# Reading an Antibody Interface on a Carbonic Anhydrase

## The site and the starting design

A protein surface that mixes greasy and charged residues poses a double problem for a binder. Aromatic and aliphatic side chains reward close, water-excluding contact, while the charges among them want a partner of opposite sign or a hydrogen bond. A side chain that suits one patch may be a poor guest a few ångströms away.

The target here is a carbonic anhydrase from Corallococcus, a member of the enzyme family that interconverts carbon dioxide and bicarbonate; the sequence shown may be only one domain. The binder is an antibody Fv, made of a VH and a VL domain. The structures are models, and every gain, loss or neutral result described below is a computational estimate, not a measurement.

Target sequence: MGRLWDYSSTHSRLAIEWNVQGERPAYLVLLGCSDIRMPTVWVAESPCVRAEGEGFVFTDKDVQIVFMYEFQFREDYHR

Starting design: VH: EVQLVQSGAEVKKPGDSLKISCKGSGYTFTNRWIGWVRQKPGKGLEWMGIISPESGRTRYSPSSLGQVSISVDKSISTAYLQWSSLKASDTAMYYCARTEVILLGYRLHAYMDYWGQGTLVTVSS VL: QSVLTQPPSVSAAPGQKVTISCSGSNSNYEKRFFSWYQQLPETAPKLLIYENNKRPSGIPDRFSGSKSGTSATLGITGLQTGDEADYYCGTNNYRSPDIVFGTGTKVTVL

Residues are numbered sequentially along each chain, not by an antibody scheme.

On the target, W18, L28, V49, F71 and F73 form a greasy strand surface, with charged E23, R50, E54, E70 and E75 around it. In the starting design, the VH CDR-H3 loop covers much of the greasy part: L103 packs against W18, L28, V49 and F71, and its backbone hydrogen-bonds to that of V49. CDR-H1 and CDR-H2 lie near target E54, M68, Y69 and E70, while VL supplies charged contacts. This is the first working design.

## The VL contacts and the VH loop tips

The first variant carried two VL mutations, E51W and R95Y. The interface with the target after E51W and R95Y was predicted to be plausibly less stable. In the working design, E51 in CDR-L2 forms a salt bridge with target R50, and R95 in CDR-L3 pairs with target E23 while packing on F73. The variant's own contacts could not be modelled reliably. Both replacements are uncharged, so a likely reason is that two salt bridges were given up. The working design stayed unchanged.

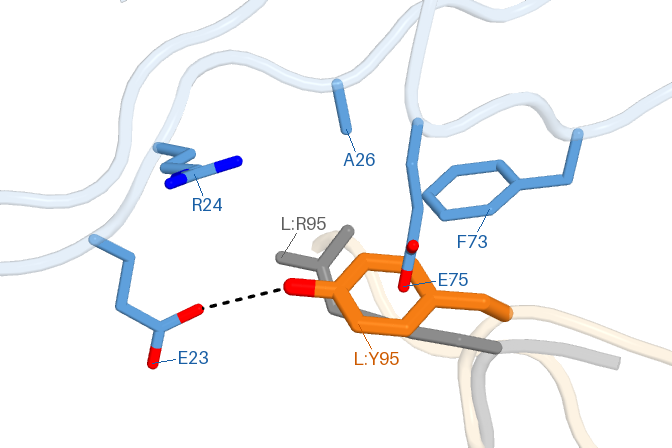
VL R95Y near target E23, R24, F73 and E75, with the old side chain in gray, the new one in orange and the target's residues in blue. Only one of the repeated predictions is pictured each time, with dashes for its possible hydrogen bonds; the text follows the consensus of the predictions, so the two can differ.

The next variant combined VH R32L and G105Y. R32L with G105Y: a worse binder, by prediction. R32, in CDR-H1, packs on target F56; G105, in CDR-H3, makes a backbone-to-backbone hydrogen bond with P47. Without a trustworthy pose for the variant, the contacts do not show which mutation did the harm, or how. Neither was kept.

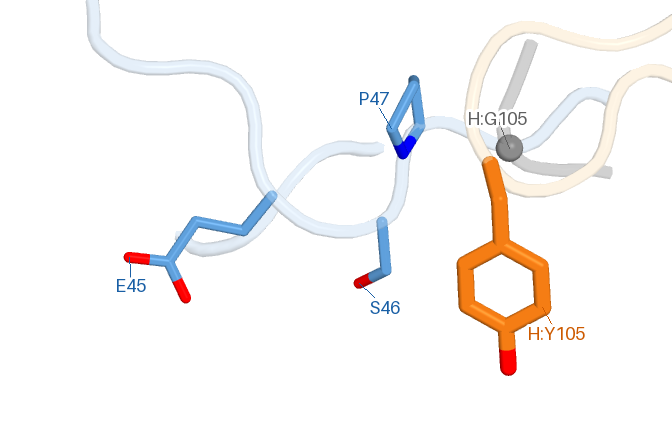
VH G105Y beside target E45, S46 and P47.

## Along the CDR-H3 loop

Four mutations came next: VH L103Q, Y106F and L108Y, with VL Y94F. The binder bearing them was predicted to underperform the running best. L103 sits in the greasy patch described above, Y106 packs on target W18, V20 and P47, and L108 packs on F71 and F73. VL Y94 had no steady contact to lose. The new contacts remained unresolved. Polar glutamine among greasy residues is one plausible cause, but the four changes cannot be separated here, and all were dropped.

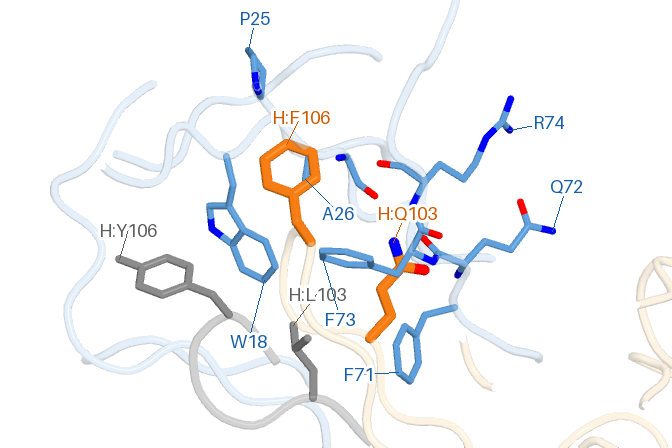
VH Y106F and L103Q, laid onto the earlier design's pose, near target W18, F71 and F73.

VH L104Y was then tried alone. Affinity annotation (L104Y): a predicted decline from the running best. L104 only grazes target P47, C48 and R50, so there was little contact to lose. The model gave no dependable picture of Y104. The larger, more polar tyrosine may fit this spot less well than leucine, though the contacts do not prove it. L104 stayed.

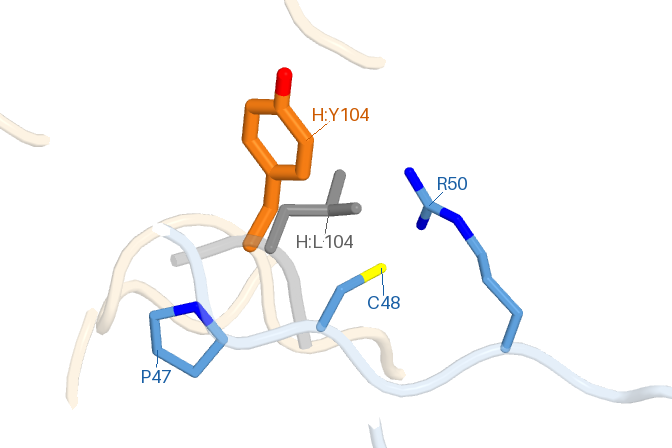
VH L104Y near target P47, C48 and R50.

Another variant joined four VH mutations: Y27N, R32G, L104G and Y106N. The interface with the target after these changes was predicted to be plausibly less stable. Y27 makes slight contact with target E54, R32 packs on F56, L104 grazes P47, C48 and R50, and Y106 packs on W18, V20 and P47. The replacement contacts could not be assigned. Every new residue is smaller than the old one, so lost contact surface is a reasonable suspicion, but no single mutation can be blamed. The working design again carried on as it was.

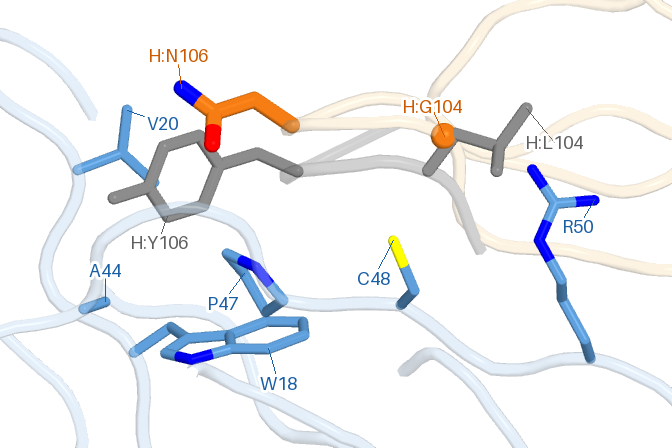
VH Y106N and L104G, laid onto the earlier design's pose, near target W18, P47, C48 and R50.

VH I102L and Y106R were tested together. I102L with Y106R: a worse binder, by prediction. I102 lightly touches target V49, R50 and F71, while Y106 lies against W18, V20 and P47. The variant's pose was too uncertain to read. Arginine brings a positive charge to mostly greasy neighbors at position 106, which may explain the decline; I102L cannot be judged from this pair. Both mutations were left out.

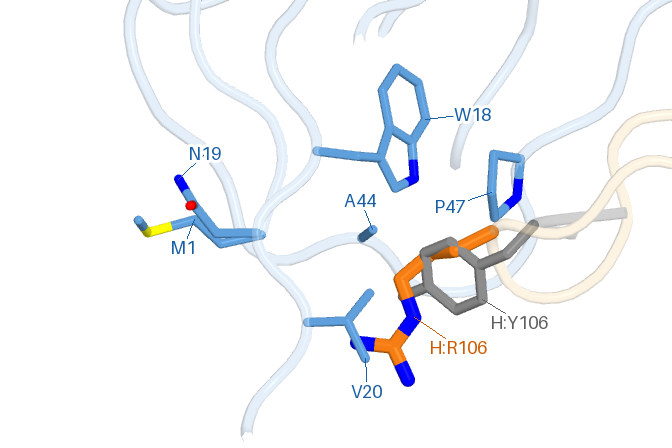
VH Y106R near target W18, V20, A44 and P47.

L103Q now returned as a single VH mutation. The binder bearing L103Q was predicted to underperform the running best. This variant isolates the position: L103 packs on target W18, L28, V49 and F71, and its backbone bonds to that of V49. What Q103 touches could not be determined, but a polar side chain is probably a poor match for such greasy surroundings. L103 was retained.

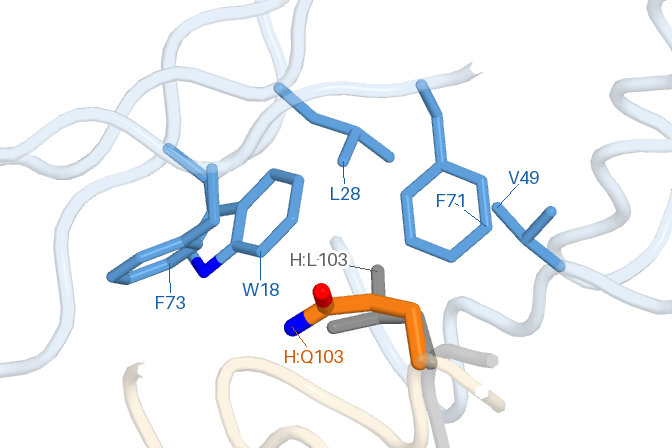
VH L103Q among target W18, L28, V49, F71 and F73.

## CDR-H2 position 54 and its partners

The next variant paired VH E54Y with I102L. Affinity annotation (E54Y with I102L): a predicted improvement over the running best. In CDR-H2, E54 had packed only on target Y69; Y54 packs on L31, Y69 and E70. In CDR-H3, L102 replaced slight contacts with V49, R50 and F71 by firmer packing on R50. L108 lost its contact with F73. The broad aromatic ring of Y54 plausibly helped, but the two mutations share the credit. Both were carried forward into a new working design.

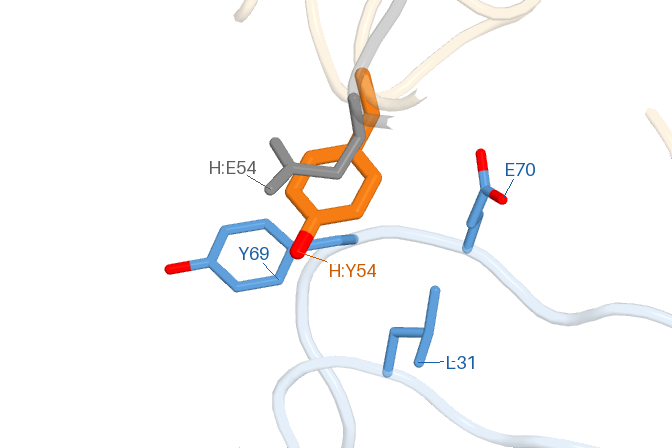
VH E54Y near target L31, Y69 and E70.

From there, VH N31Q, S52R and Y54L were combined with VL R95H. The interface with the target after these four mutations was predicted to be plausibly much less stable. N31 hydrogen-bonds through its side chain to the backbones of target E54 and M68, and also packs on M68. S52 hydrogen-bonds to E70, Y54 packs on L31, Y69 and E70, and VL R95 pairs with both E23 and E75 while packing on F73. The variant's contacts were not reliably modelled. So many contacts were disturbed at once that no one loss can be singled out. All four mutations were discarded.

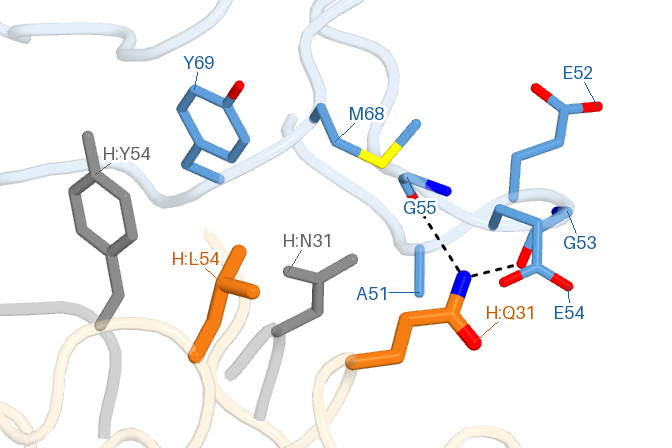
VH N31Q and Y54L near target E54, M68 and Y69.

VH Y54V and L104E followed. Y54V with L104E: a much worse binder, by prediction. Y54 spans target L31, Y69 and E70, whereas L104 barely reaches P47, C48 and R50. No firm contacts emerged for the replacements. Valine is smaller and lacks an aromatic ring, which may have cost contact at position 54, though L104E could equally have contributed. Y54 and L104 remained.

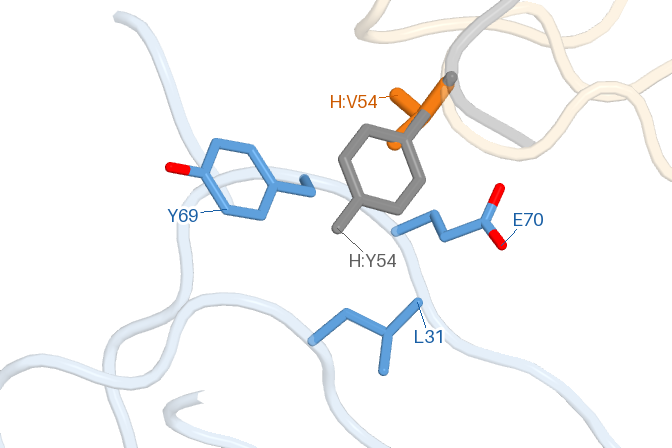
VH Y54V near target L31, Y69 and E70.

Next came VH Y54D with L102V. The binder bearing them was predicted to underperform the running best. This time the contacts were clearer: D54 kept only the packing on target Y69, and V102 fell back to slight touches on V49, R50 and F71. N31 exchanged its hydrogen bonds to the backbones of E54 and M68 for ones to G53 and G55, T28 gained packing on E54, and R32 lost F56. Aspartate is small and negatively charged, an unpromising neighbor for target E70, but L102V may share the blame. The working design kept Y54 and L102.

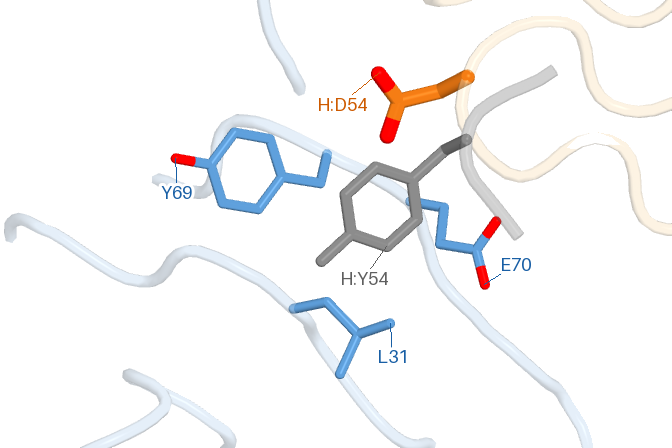
VH Y54D near target L31, Y69 and E70.

## CDR-H3 position 106 and the surrounding contacts

VH Y106G was made alone. Affinity annotation (Y106G): a large predicted improvement over the running best. In the working design, Y106 packed only on target W18. G106 gave that up for a backbone-to-backbone hydrogen bond with P47. Nearby, L103 gained packing on P47, S55 hydrogen-bonded to E70, and N31 packed on F56. N31 lost its bond to the M68 backbone, and R32 its packing on F56. Removing the bulky side chain may have let the loop sit better against the target. G106 entered the working design.

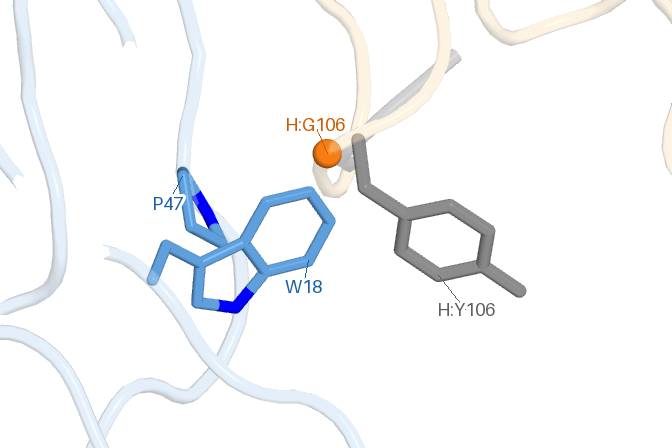
VH Y106G near target W18 and P47.

VH L103I and G106L were then combined. The interface with the target after both mutations was predicted to be plausibly much less stable. L103 had packed on L28, P47, C48, V49, F71 and F73; I103 kept L28, V49 and F71, along with the backbone bond to V49. L106 gained packing on W18, P47 and F73 but lost the backbone bond to P47. Elsewhere, Y54 lost L31 and L108 lost F71. The added bulk at 106 may have disturbed the loop, but I103 changed as well. L103 and G106 were kept.

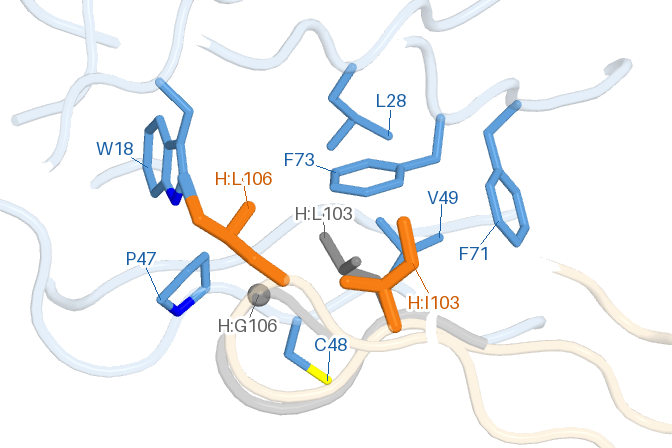
VH L103I and G106L near target W18, P47, V49, F71 and F73.

Four VH mutations were next made together: N31L, R57S, E100Q and G105K. N31L, R57S, E100Q and G105K: a better binder, by prediction. L31 exchanged a side-chain hydrogen bond to the backbone of target E54 for packing on E54, F56 and Y69. S57 lost R57's packing on Q72, but also its closeness to like-charged R74. Q100 touched A51 as slightly as E100 had, and K105 preserved the backbone bond to P47. S55 lost its bond to E70. Greasy contact at 31 and less repulsion at 57 are plausible benefits, though neither was isolated. All four mutations joined the working design.

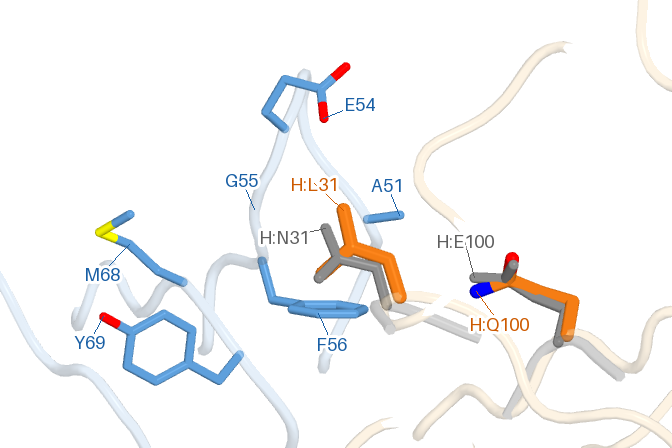
VH N31L and E100Q near target A51, E54, F56 and Y69.

VH G106F was then tried alone. The binder bearing G106F was predicted to underperform the running best by a wide margin. F106 packed on target W18, A44 and P47, but the backbone bond to P47 disappeared, as did L103's packing on P47. The large ring probably cost more than its own contacts returned. G106 stayed.

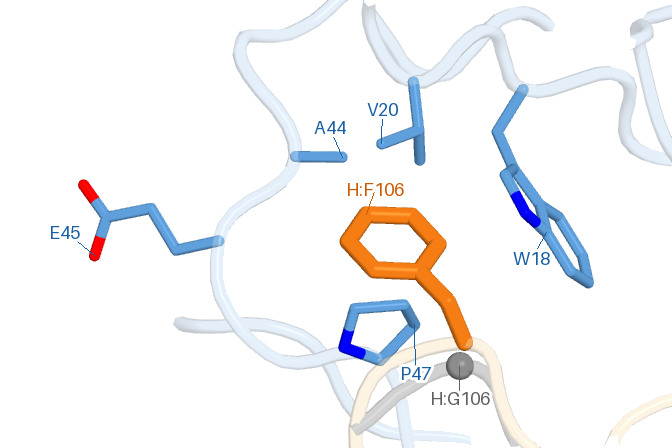
VH G106F near target W18, A44 and P47.

VH G106N also stood alone. Affinity annotation (G106N): a large predicted decline from the running best. Yet N106 kept the backbone bond to P47, packed on W18 and P47, and added a hydrogen bond to W18. The listed contacts therefore do not explain the result. Glycine was retained.

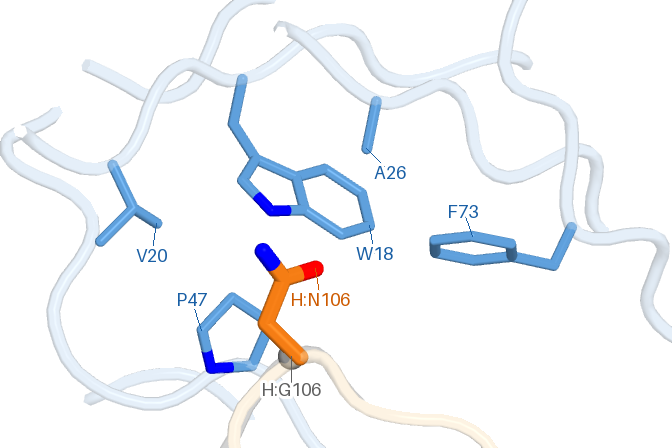
VH G106N near target W18, V20 and P47.

VH G106L was now separated from L103I. The interface with the target after G106L was predicted to be plausibly less stable. L106 packed on W18, P47 and F73 and kept the backbone bond to P47, but L103 lost its packing on W18, P47 and C48. The bulk of leucine may have displaced its neighbor. The mutation was not carried forward.

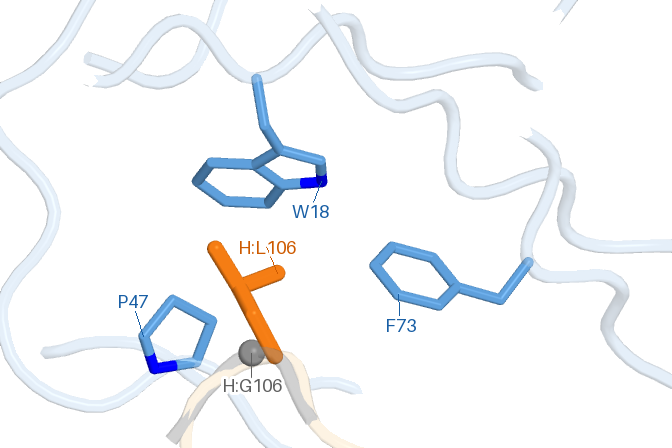
VH G106L near target W18, P47 and F73.

## The final interface

The overall best is therefore the variant that introduced N31L, R57S, E100Q and G105K, on top of E54Y, I102L and Y106G. It is predicted to be a far better binder than the starting design.

Final design: VH: EVQLVQSGAEVKKPGDSLKISCKGSGYTFTLRWIGWVRQKPGKGLEWMGIISPYSGSTRYSPSSLGQVSISVDKSISTAYLQWSSLKASDTAMYYCARTQVLLLKGRLHAYMDYWGQGTLVTVSS VL: QSVLTQPPSVSAAPGQKVTISCSGSNSNYEKRFFSWYQQLPETAPKLLIYENNKRPSGIPDRFSGSKSGTSATLGITGLQTGDEADYYCGTNNYRSPDIVFGTGTKVTVL

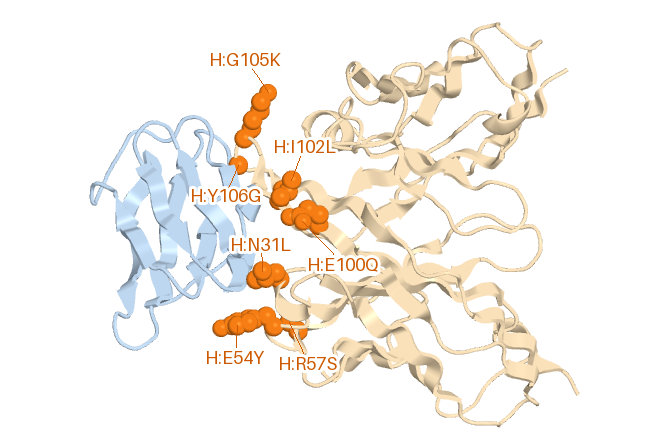
The whole final complex, with the target in pale blue, the binder in pale orange and the side chains that differ from the start as orange spheres.

## What this target wants from a binder

The predictions favor a greasy CDR-H3 core. VH L103 is central, reaching W18, L28, P47, C48, V49, F71 and F73; glutamine there was unfavorable even alone, while isoleucine was tested only alongside G106L. L104 also seems best left as leucine.

Position 106 gives the clearest lesson: glycine was favored over tyrosine, phenylalanine, asparagine and leucine in single changes. Extra contacts from a side chain there did not pay, even when the backbone bond to P47 survived. At 105, that same backbone bond tolerated lysine within a favorable group.

At VH position 54, a broad aromatic side chain suits L31, Y69 and E70. Tyrosine is the favored choice, while leucine, valine and aspartate appeared only in unfavorable combinations. Leucine at 102 and 31 looks promising, with the same caution about shared credit.

Around this core, the predictions favor keeping charges matched: VL E51 with target R50, and VL R95 with E75. Replacing these VL residues was unfavorable only in combinations, so their separate worth remains uncertain. What to avoid is polarity in the greasy patch, bulk at position 106, and the assumption that more contacts always mean tighter predicted binding.